Interviewer: What is the target, and where is the site?

Designer: It is a DUF4873 domain-containing protein from Mycobacteriales. The binder, a nanobody, is modelled against a surface of beta strands and adjoining loops. All structures and outcomes here are predicted rather than measured.

Interviewer: The target sequence is: MSDDHDLDYSGEGTLVCRGKEIAVGVKIKGYFQPLNGLYTWYGRIDKNDALHAALSGRRTVAVFATPEGRAECVVGDPDFWDRYRISGTSRPPYHIPTTLEEVESIAESEHQG

The starting nanobody is: QVQLQESGGGLVQAGGSLRLSCAASERIDFPLNEGWYRQAPGKEREFVATISPFDTTNYADSVKGRFTISRDNAKNTVYLQMNSLKPEDTAVYYCAAVTVEDDRFIYYWGQGTQVTVSS

Predicted complex (target, then binder):
């Protein structure tokens, strides 16, 4: 599951949320929106009791940070396993593919996913 | 179901200004972005401007410096201020909001408002 090759990012980071810094693991896919070409990313935050204590199921804005950068995001909508959704539309704090071959390979994986 | 409605279109002389509004029938909780698109007769719909939930904006090159997108969250409304209008800006303008539901992008589109710029 953590080794799903459909993911654009699977790893750790820091979520800055409601005035707290929370260490989280995430699994994220990204897509280029067809009409504007903007990179959009979303996925799930691994179950995290500190995050759930802070949010109690509520949606909120947050910042997701890794050593490569920081990005604004929306966090909320925990699933049955208490994994919160994370999403953003600007530059993510991880490397995204920029070549046509990389983008096409990712798009093919998402269609089969 | 969320519905979007544009208003503020009309006829204006080149060099003039218009402000478009896009009101949502109910709150969209944290869309990926909201934006404006336009379609002139016989052309494909093209991107104009987007705004993220964090007020990060993006513009098509053809409108940079002339158009400004903004949002009033209290009114569930997104605006497009259009200055220095040119005849080439003539089009039906559509607003849209993009969300993710069940791992799919869902676009909520307005019905469009006509903007006509006369020379």
């Amino acid at each position: 599951m953590s080794d799903d090759h459909d993911l654009d990012y699977s790893g750790e980071g820091t979520l800055v949320c409601r005035g707290k810094e929370i260490a989280v693991g995430v699994k994220i896919k990204g897509y280029f929106q067809p009409l504007n070409g903007l990179y959009t990313w979303y996925g799930r935050i691994d179950k995290n009791d500190a995050l759930h204590a802070a949010l109690s199921g509520r949606r909120t804005v947050a910042v997701f940070a890794t050593p490569e950068g920081r990005a604004e995001c929306v966090v909320g909508d925990p699933d049955f396993w208490d994994r919160y959704r994370i999403s953003g539309t600007s530059r993510p704090p991880y490397h995204i593919p920029t070549t046509l071959e990389e983008v096409e390979s990712i798009a093919e994986s998402e269609h089969q996913g | 179901q969320v519905q979007l409605q544009e208003s503020g279109g009309g006829l204006v002389q080149a060099g003039g200004s218009l402000r478009l509004s896009c009101a949502a029938s109910e709150r969209i909780d944290f869309p990926l972005n909201e934006g404006w698109y336009r379609q002139a007769p016989g052309k494909e719909r093209e991107f104009v401007a987007t705004i993220s939930p964090f007020d990060t904006t993006n513009y098509a090159d053809s409108v940079k410096g002339r158009f400004t997108i903004s949002r009033d969250n209290a009114k569930n409304t997104v605006y497009l201020q259009m200055n220095s209008l040119k005849p080439e800006d003539t089009a039906v303008y559509y607003c849209a909001a993009v969300t993710v539901e069940d791992d799919r992008f869902i676009y909520y589109w307005g019905q469009g408002t006509q903007v006509t710029v006369s020379s």

Numbering is sequential along each chain, not by an antibody scheme. What happens with glycine in place of the binder's Asn58 and aspartate in place of its Phe105?

Designer: Asn58, in CDR2, touches target Leu38, while Phe105, in CDR3, rests against target Tyr31, Thr40 and Tyr42. The mutant scores far below the start, which remains our reference, the best design so far. No reliable pose emerges. A charge may suit that aromatic patch poorly, though either substitution could be responsible.

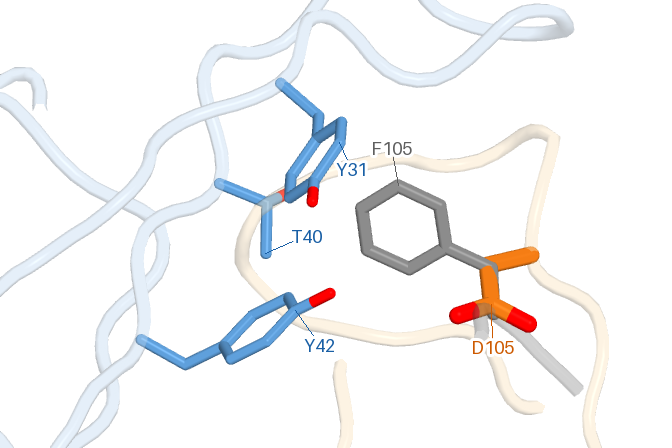
Aspartate (orange) in place of Phe105 (gray), laid onto the earlier pose beside target Tyr31, Thr40 and Tyr42 (blue). In every panel, a dashed line is a polar contact in that particular model; some don't hold up in repeat predictions, and the text doesn't count them.

Interviewer: And leucine in place of Phe54, with phenylalanine in place of Val100?

Designer: Phe54, in CDR2, meets target Val61, Glu72 and Cys73; Val100, in CDR3, meets target Tyr42. This pair is predicted to strengthen binding and becomes the reference. Leu54 keeps Val61 and Glu72, adding a backbone hydrogen bond to the latter, while Phe100 spans target Tyr42, Arg85 and Ser87. The ring's wider coverage may help, but the two effects cannot be separated.

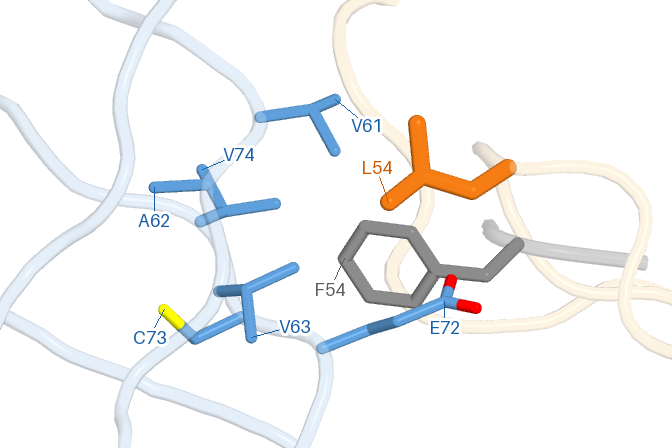
Leucine in place of Phe54, with target Val61, Glu72 and Cys73.

Interviewer: What about asparagine in place of Leu32 and histidine in place of Leu54?

Designer: Leu32, in CDR1, lies on target Val74, Ser87, Gly88 and Thr89, and Leu54 on target Val61 and Glu72. The mutant is far less likely to bind, by the model, and cannot be placed with confidence. Both substitutions put polar groups where nonpolar contact probably matters.

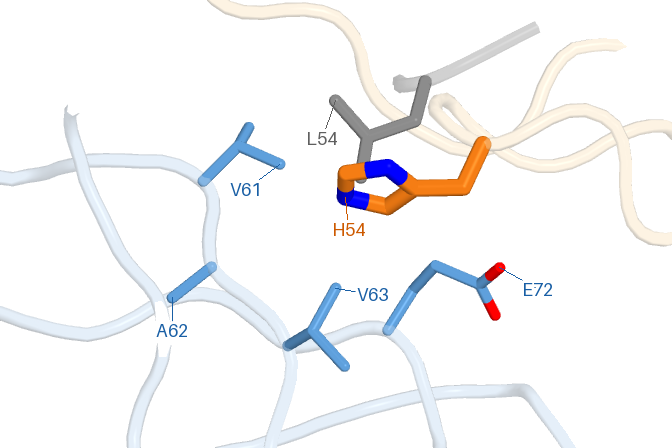
Histidine in place of Leu54, near target Val61, Val63 and Glu72.

Interviewer: How does arginine in place of Phe100 fare?

Designer: The ring covers target Tyr42, Arg85 and Ser87. The mutant scores about level with the reference, which stays. The pose shifts, and Arg100 lies against target Tyr31 and Tyr42, with a hydrogen bond to Tyr31 and a backbone one to Arg85. Its long side chain may stand in for the ring.

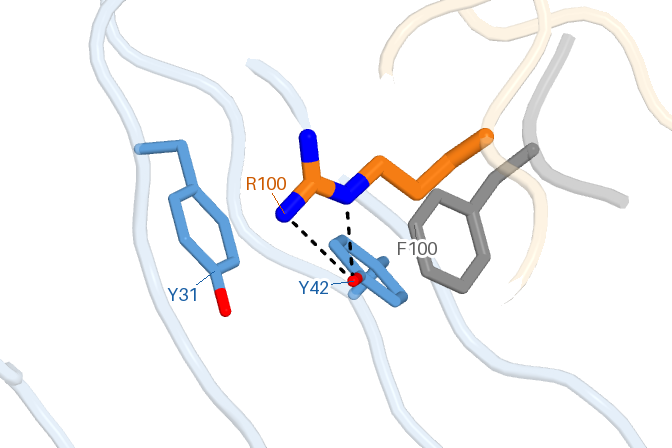
Arginine in place of Phe100 by target Tyr31 and Tyr42, with the old binder laid onto the new pose.

Interviewer: Take glutamine in place of Asn33, leucine in place of Pro53 and tryptophan in place of Tyr107.

Designer: In the reference, Asn33 hydrogen-bonds to target Thr89, Pro53 touches target Val61, and Tyr107 leans on and hydrogen-bonds to the target's Gln33. The mutant outperforms the reference in silico, so all three carry forward. Binder Gln33 reaches target Leu38 and hydrogen-bonds to Ser90. Leu53 adds target Val74 and a backbone bond to Glu72, and Trp107 covers target Gln33 and Leu38. Greater reach may explain the gain, though not every substitution need contribute.

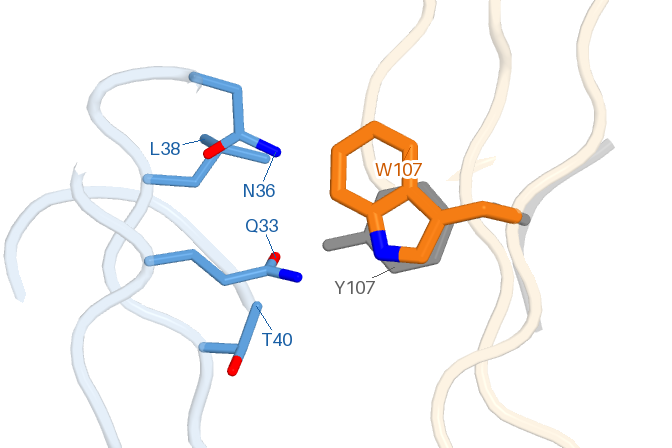
Tryptophan in place of Tyr107, with target Gln33, Asn36, Leu38 and Thr40.

Interviewer: And aspartate in place of Leu53?

Designer: That leucine sits against target Val61 and Val74, its backbone bonded to Glu72. The mutant is expected to be a much weaker binder, with no dependable pose. A carboxylate is probably unwelcome beside two valines and a glutamate.

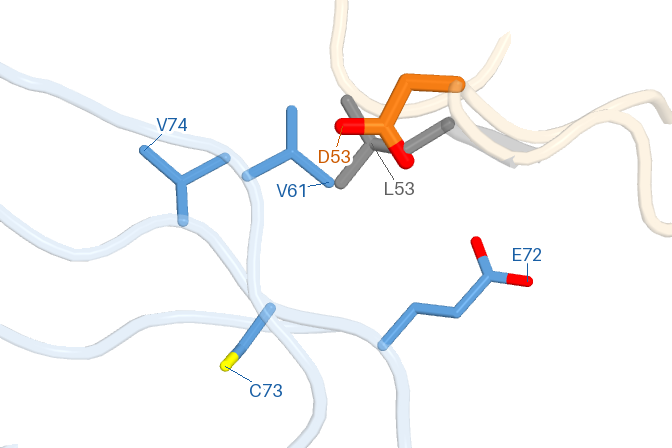
Aspartate in place of Leu53, laid onto the earlier pose near target Val61, Glu72 and Val74.

Interviewer: What of proline in place of Leu53, alanine in place of Phe100 and valine in place of Arg104?

Designer: Leu53 has those same partners, Phe100 covers target Tyr42, Arg85 and Ser87, and Arg104 has no consistent partner. Together they score far below the reference. Pro53 keeps only Val61, Ala100 merely grazes the target, Val104 stays unengaged, and binder Phe105 loses target Tyr31. Removing the ring is a plausible cause, but it is not isolated.

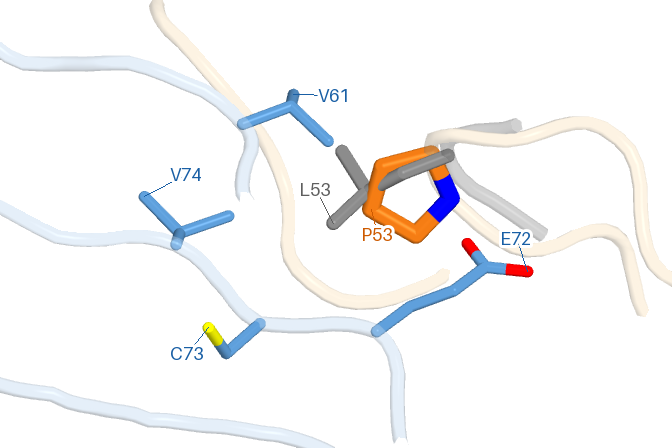
Proline in place of Leu53, beside target Val61, Glu72 and Val74.

Interviewer: Suppose we have glutamate in place of Phe30 and leucine in place of Phe105.

Designer: Phe30, in CDR1, lies across target Arg59, Thr60, Val61 and Val74; Phe105 contacts target Tyr31, Thr40, Trp41 and Tyr42. The pair is predicted to weaken binding greatly. No convincing complex forms in the model, suggesting that one or both rings anchor the interface.

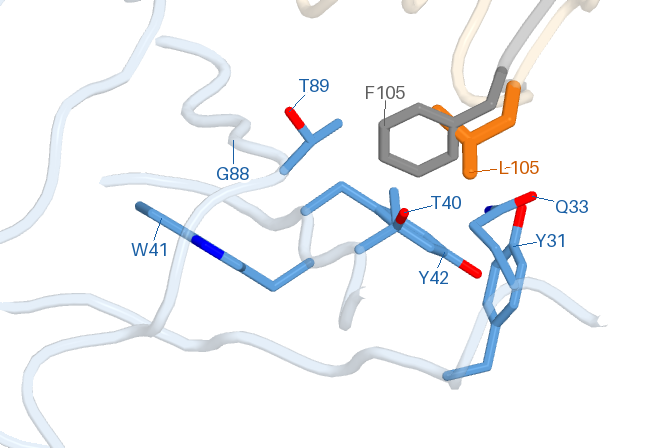
Leucine in place of Phe105, among target Tyr31, Thr40, Trp41 and Tyr42.

Interviewer: And isoleucine in place of Leu53, with glycine in place of Asp103?

Designer: Leu53 meets target Val61, Val74 and Glu72, and Asp103 forms a salt bridge with target Arg85. The mutant is about as likely to bind, by the model, so the reference stands. Ile53 touches only Val61, and Gly103 just brushes target Tyr42 and Arg85. The salt bridge seems dispensable, unless the two effects cancel.

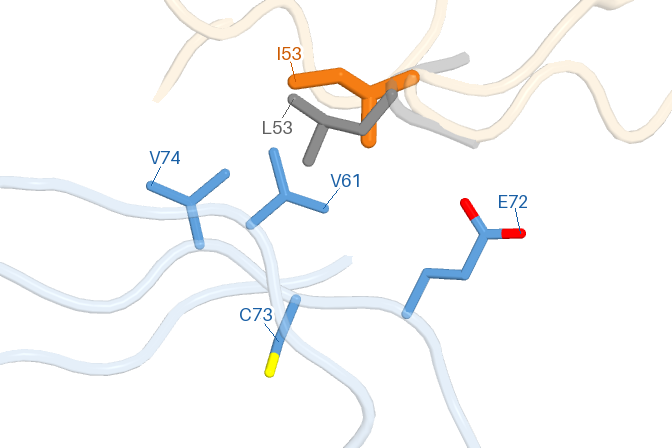
Isoleucine in place of Leu53, with target Val61, Glu72 and Val74.

Interviewer: What does proline in place of Leu53 do alone?

Designer: Again the leucine starts on target Val61 and Val74, with its backbone bond to Glu72. This mutant scores above the reference and replaces it. Pro53 touches only Val61, so contacts do not explain the gain; proline may stiffen CDR2 in a useful shape. The earlier drop with this proline therefore points to Ala100, Val104 or both.

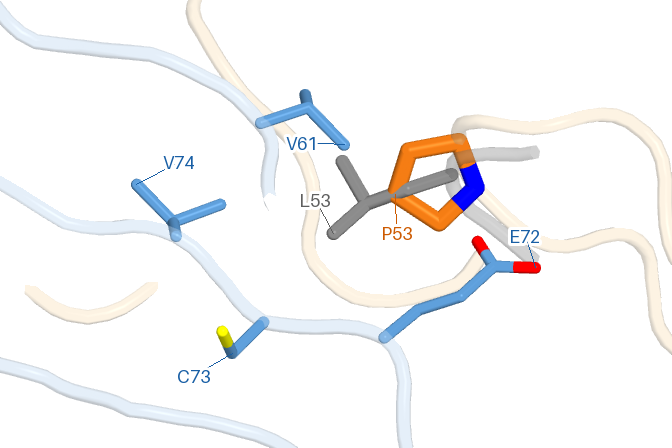
Proline in place of Leu53, near target Val61, Glu72, Cys73 and Val74.

Interviewer: How about valine in place of Leu54?

Designer: Leu54 rests on target Val61 and Glu72, with a backbone bond to the glutamate. The mutant underperforms by a wide margin in silico. Val54 still touches Glu72 but loses that bond and Val61, and binder Gln33 loses target Ser90. The shorter, beta-branched side chain probably cannot fill the same space.

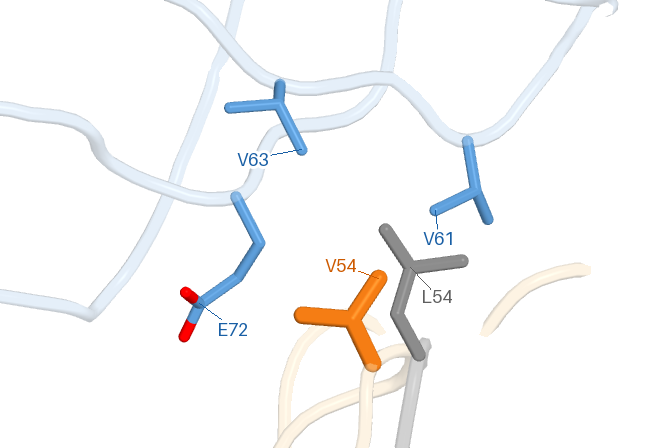
Valine in place of Leu54, with target Val61, Val63 and Glu72.

Interviewer: Consider tyrosine in place of both Phe30 and Pro53, plus arginine in place of Leu54.

Designer: Phe30 now touches target Arg59, Thr60 and Val74; Pro53 and Leu54 share target Val61, and Leu54 also holds Glu72. The mutant is expected to be a far weaker binder. It takes a different pose, with Tyr30 on target Leu100, Val103 and Glu104, Tyr53 on target Pro97 and Ile106, and Arg54 paired with target Glu110. The original site may not accommodate the combined bulk.

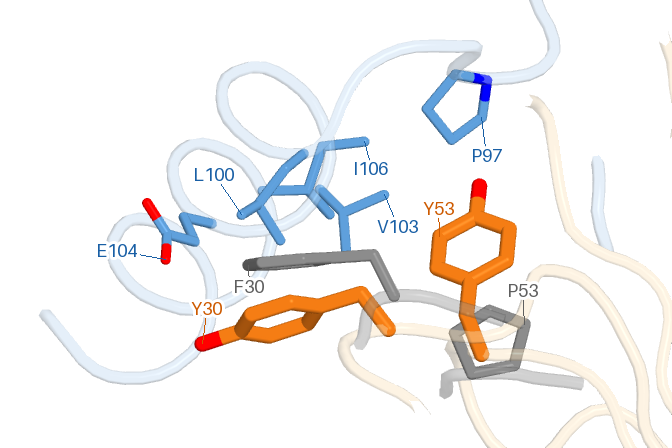
Tyrosines in place of Phe30 and Pro53 near target Pro97, Leu100, Val103 and Ile106, with the old binder laid onto the new pose.

Interviewer: And tyrosine in place of Leu54?

Designer: The leucine's target partners are Val61 and Glu72. This substitution is predicted to weaken binding. Tyr54 touches both, adds target Ala62 and Val63, and hydrogen-bonds to the backbone of Val61 and Ala62. These gains may not repay the loss of the backbone bond to Glu72.

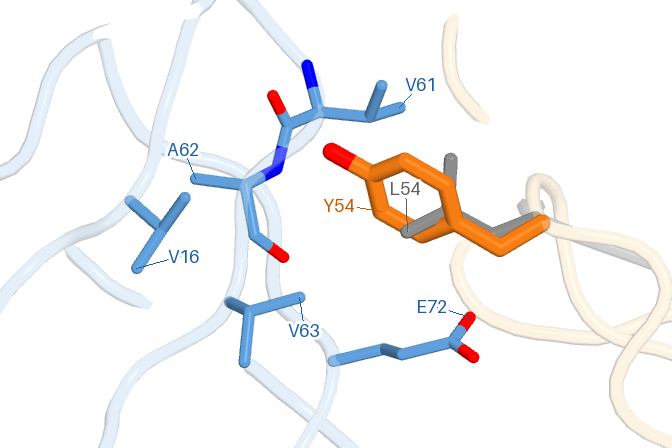
Tyrosine in place of Leu54, beside target Val61, Ala62, Val63 and Glu72.

Interviewer: What about tyrosine in place of Leu32?

Designer: Leu32 nestles against target Val74, Ser87, Gly88 and Thr89. By the model, the mutant is much less likely to bind, and its placement is uncertain. There is probably too little room for a phenol ring so close to the strand.

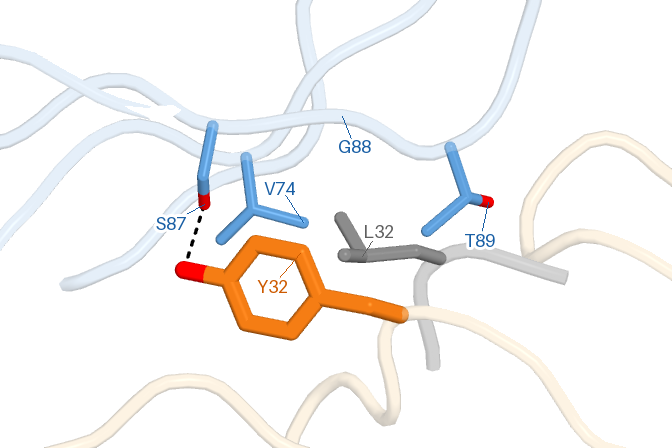
Tyrosine in place of Leu32, with target Val74, Ser87, Gly88 and Thr89.

Interviewer: Now tyrosine in place of Phe30, arginine in place of Pro53 and histidine in place of Trp107?

Designer: On the target, Phe30 meets Arg59, Thr60 and Val74, Pro53 meets Val61, and Trp107 meets Gln33 and Leu38. The mutant scores far below the reference. Tyr30 and Arg53 keep those partners, and Tyr30 adds a bond to the Arg59 backbone, but His107 loses Leu38. Hydrogen bonds to target Ser90 and Glu72 also go, hinting at a generally poorer fit.

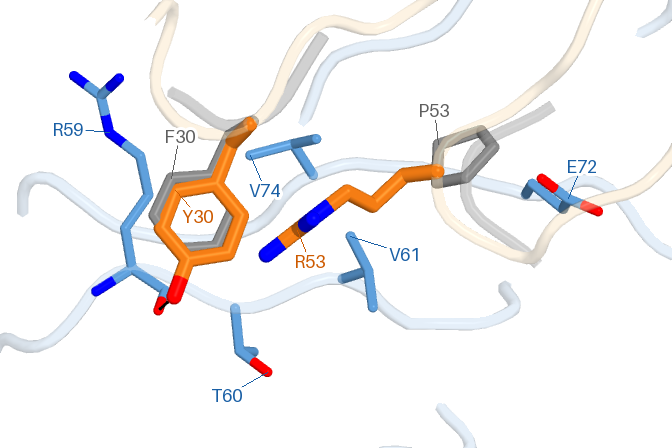
Tyrosine in place of Phe30 and arginine in place of Pro53, near target Arg59, Val61 and Glu72.

Interviewer: And glycine in place of Leu54?

Designer: Leu54 offers its side chain to target Val61 and Glu72, and its backbone to Glu72. The mutant underperforms heavily in silico. Gly54 keeps only the backbone bond, and binder Gln33 loses target Ser90. That bond is apparently not enough without a side chain to seat the loop.

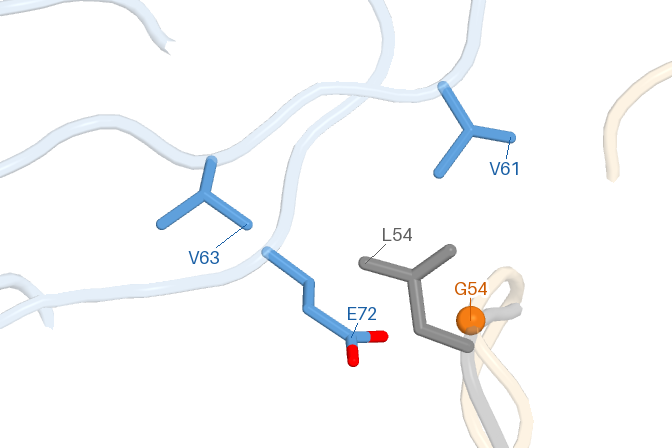
Glycine in place of Leu54, by target Val61, Val63 and Glu72.

Interviewer: What follows from threonine in place of Phe30 and tyrosine in place of Pro53?

Designer: Phe30 covers target Arg59, Thr60 and Val74, while Pro53 touches target Val61. The pair is predicted to weaken binding sharply, leaving no trustworthy pose. Lost coverage at position 30, crowding at 53, or both could be responsible.

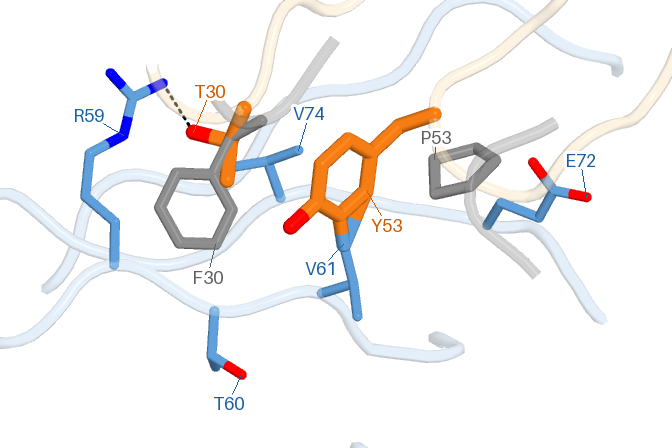
Threonine in place of Phe30 and tyrosine in place of Pro53, with target Arg59, Val61 and Val74.

Interviewer: And methionine in place of both Phe30 and the binder's Gln33, with asparagine in place of Ser52?

Designer: Phe30 has those same contacts, Gln33 hydrogen-bonds to target Thr89 and Ser90, and Ser52 to target Glu72. The mutant is expected to be a much weaker binder. Met30 keeps the ring's partners, but Met33 only touches target Leu38, Asn52 scarcely reaches Glu72, and binder Leu54 loses its backbone bond. The missing hydrogen bonds are a likely cause.

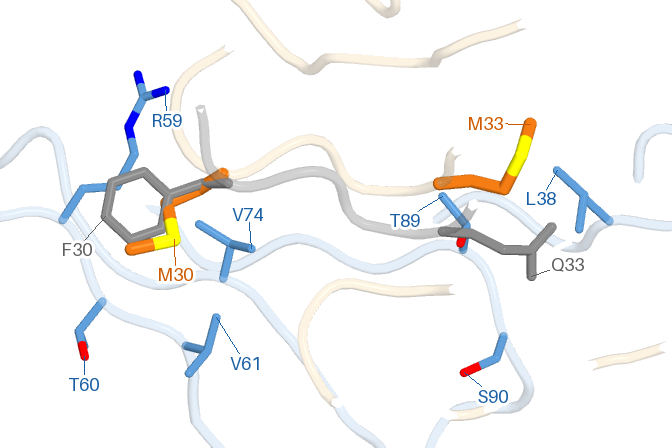
Methionines in place of binder Phe30 and Gln33, with target Leu38, Arg59, Thr89 and Ser90.

Interviewer: Which design is best overall?

Designer: The one carrying Gln33, Leu54, Phe100 and Trp107, with the original Pro53 restored. It scores far above the start, and its interface is predicted with moderate confidence. Its sequence is: QVQLQESGGGLVQAGGSLRLSCAASERIDFPLQEGWYRQAPGKEREFVATISPLDTTNYADSVKGRFTISRDNAKNTVYLQMNSLKPEDTAVYYCAAVTFEDDRFIWYWGQGTQVTVSS

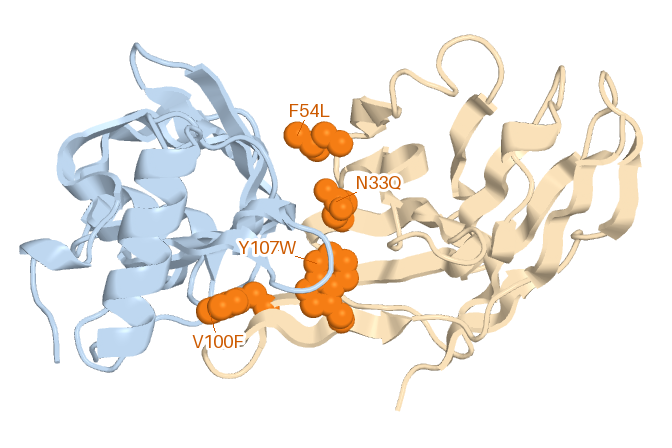
The final complex, with the target pale blue, the binder pale orange and side chains that differ from the start as orange spheres.

Interviewer: So what does this target want from a binder?

Designer: The predictions favor well-sized nonpolar side chains across its strands. The clearest cases are leucine at binder position 32, against target Val74 and Gly88, and leucine at 54, against target Val61 and Glu72, with proline at 53. Position 100 seems to want a large side chain over target Tyr42, either phenylalanine or arginine.

On evidence from combined substitutions only, they also favor phenylalanine at 30 by target Arg59, phenylalanine at 105 by target Tyr31 and Tyr42, and tryptophan at 107 over target Leu38. The same caveat covers the hydrogen bonds from binder Gln33 to target Thr89 and Ser90, and from binder Ser52 to target Glu72.

They disfavor aspartate at 53, tyrosine at 32, and shrinking 54 or enlarging it to tyrosine. Acidic residues at 30 or 105 look risky too, and extra contacts alone do not guarantee stronger predicted binding.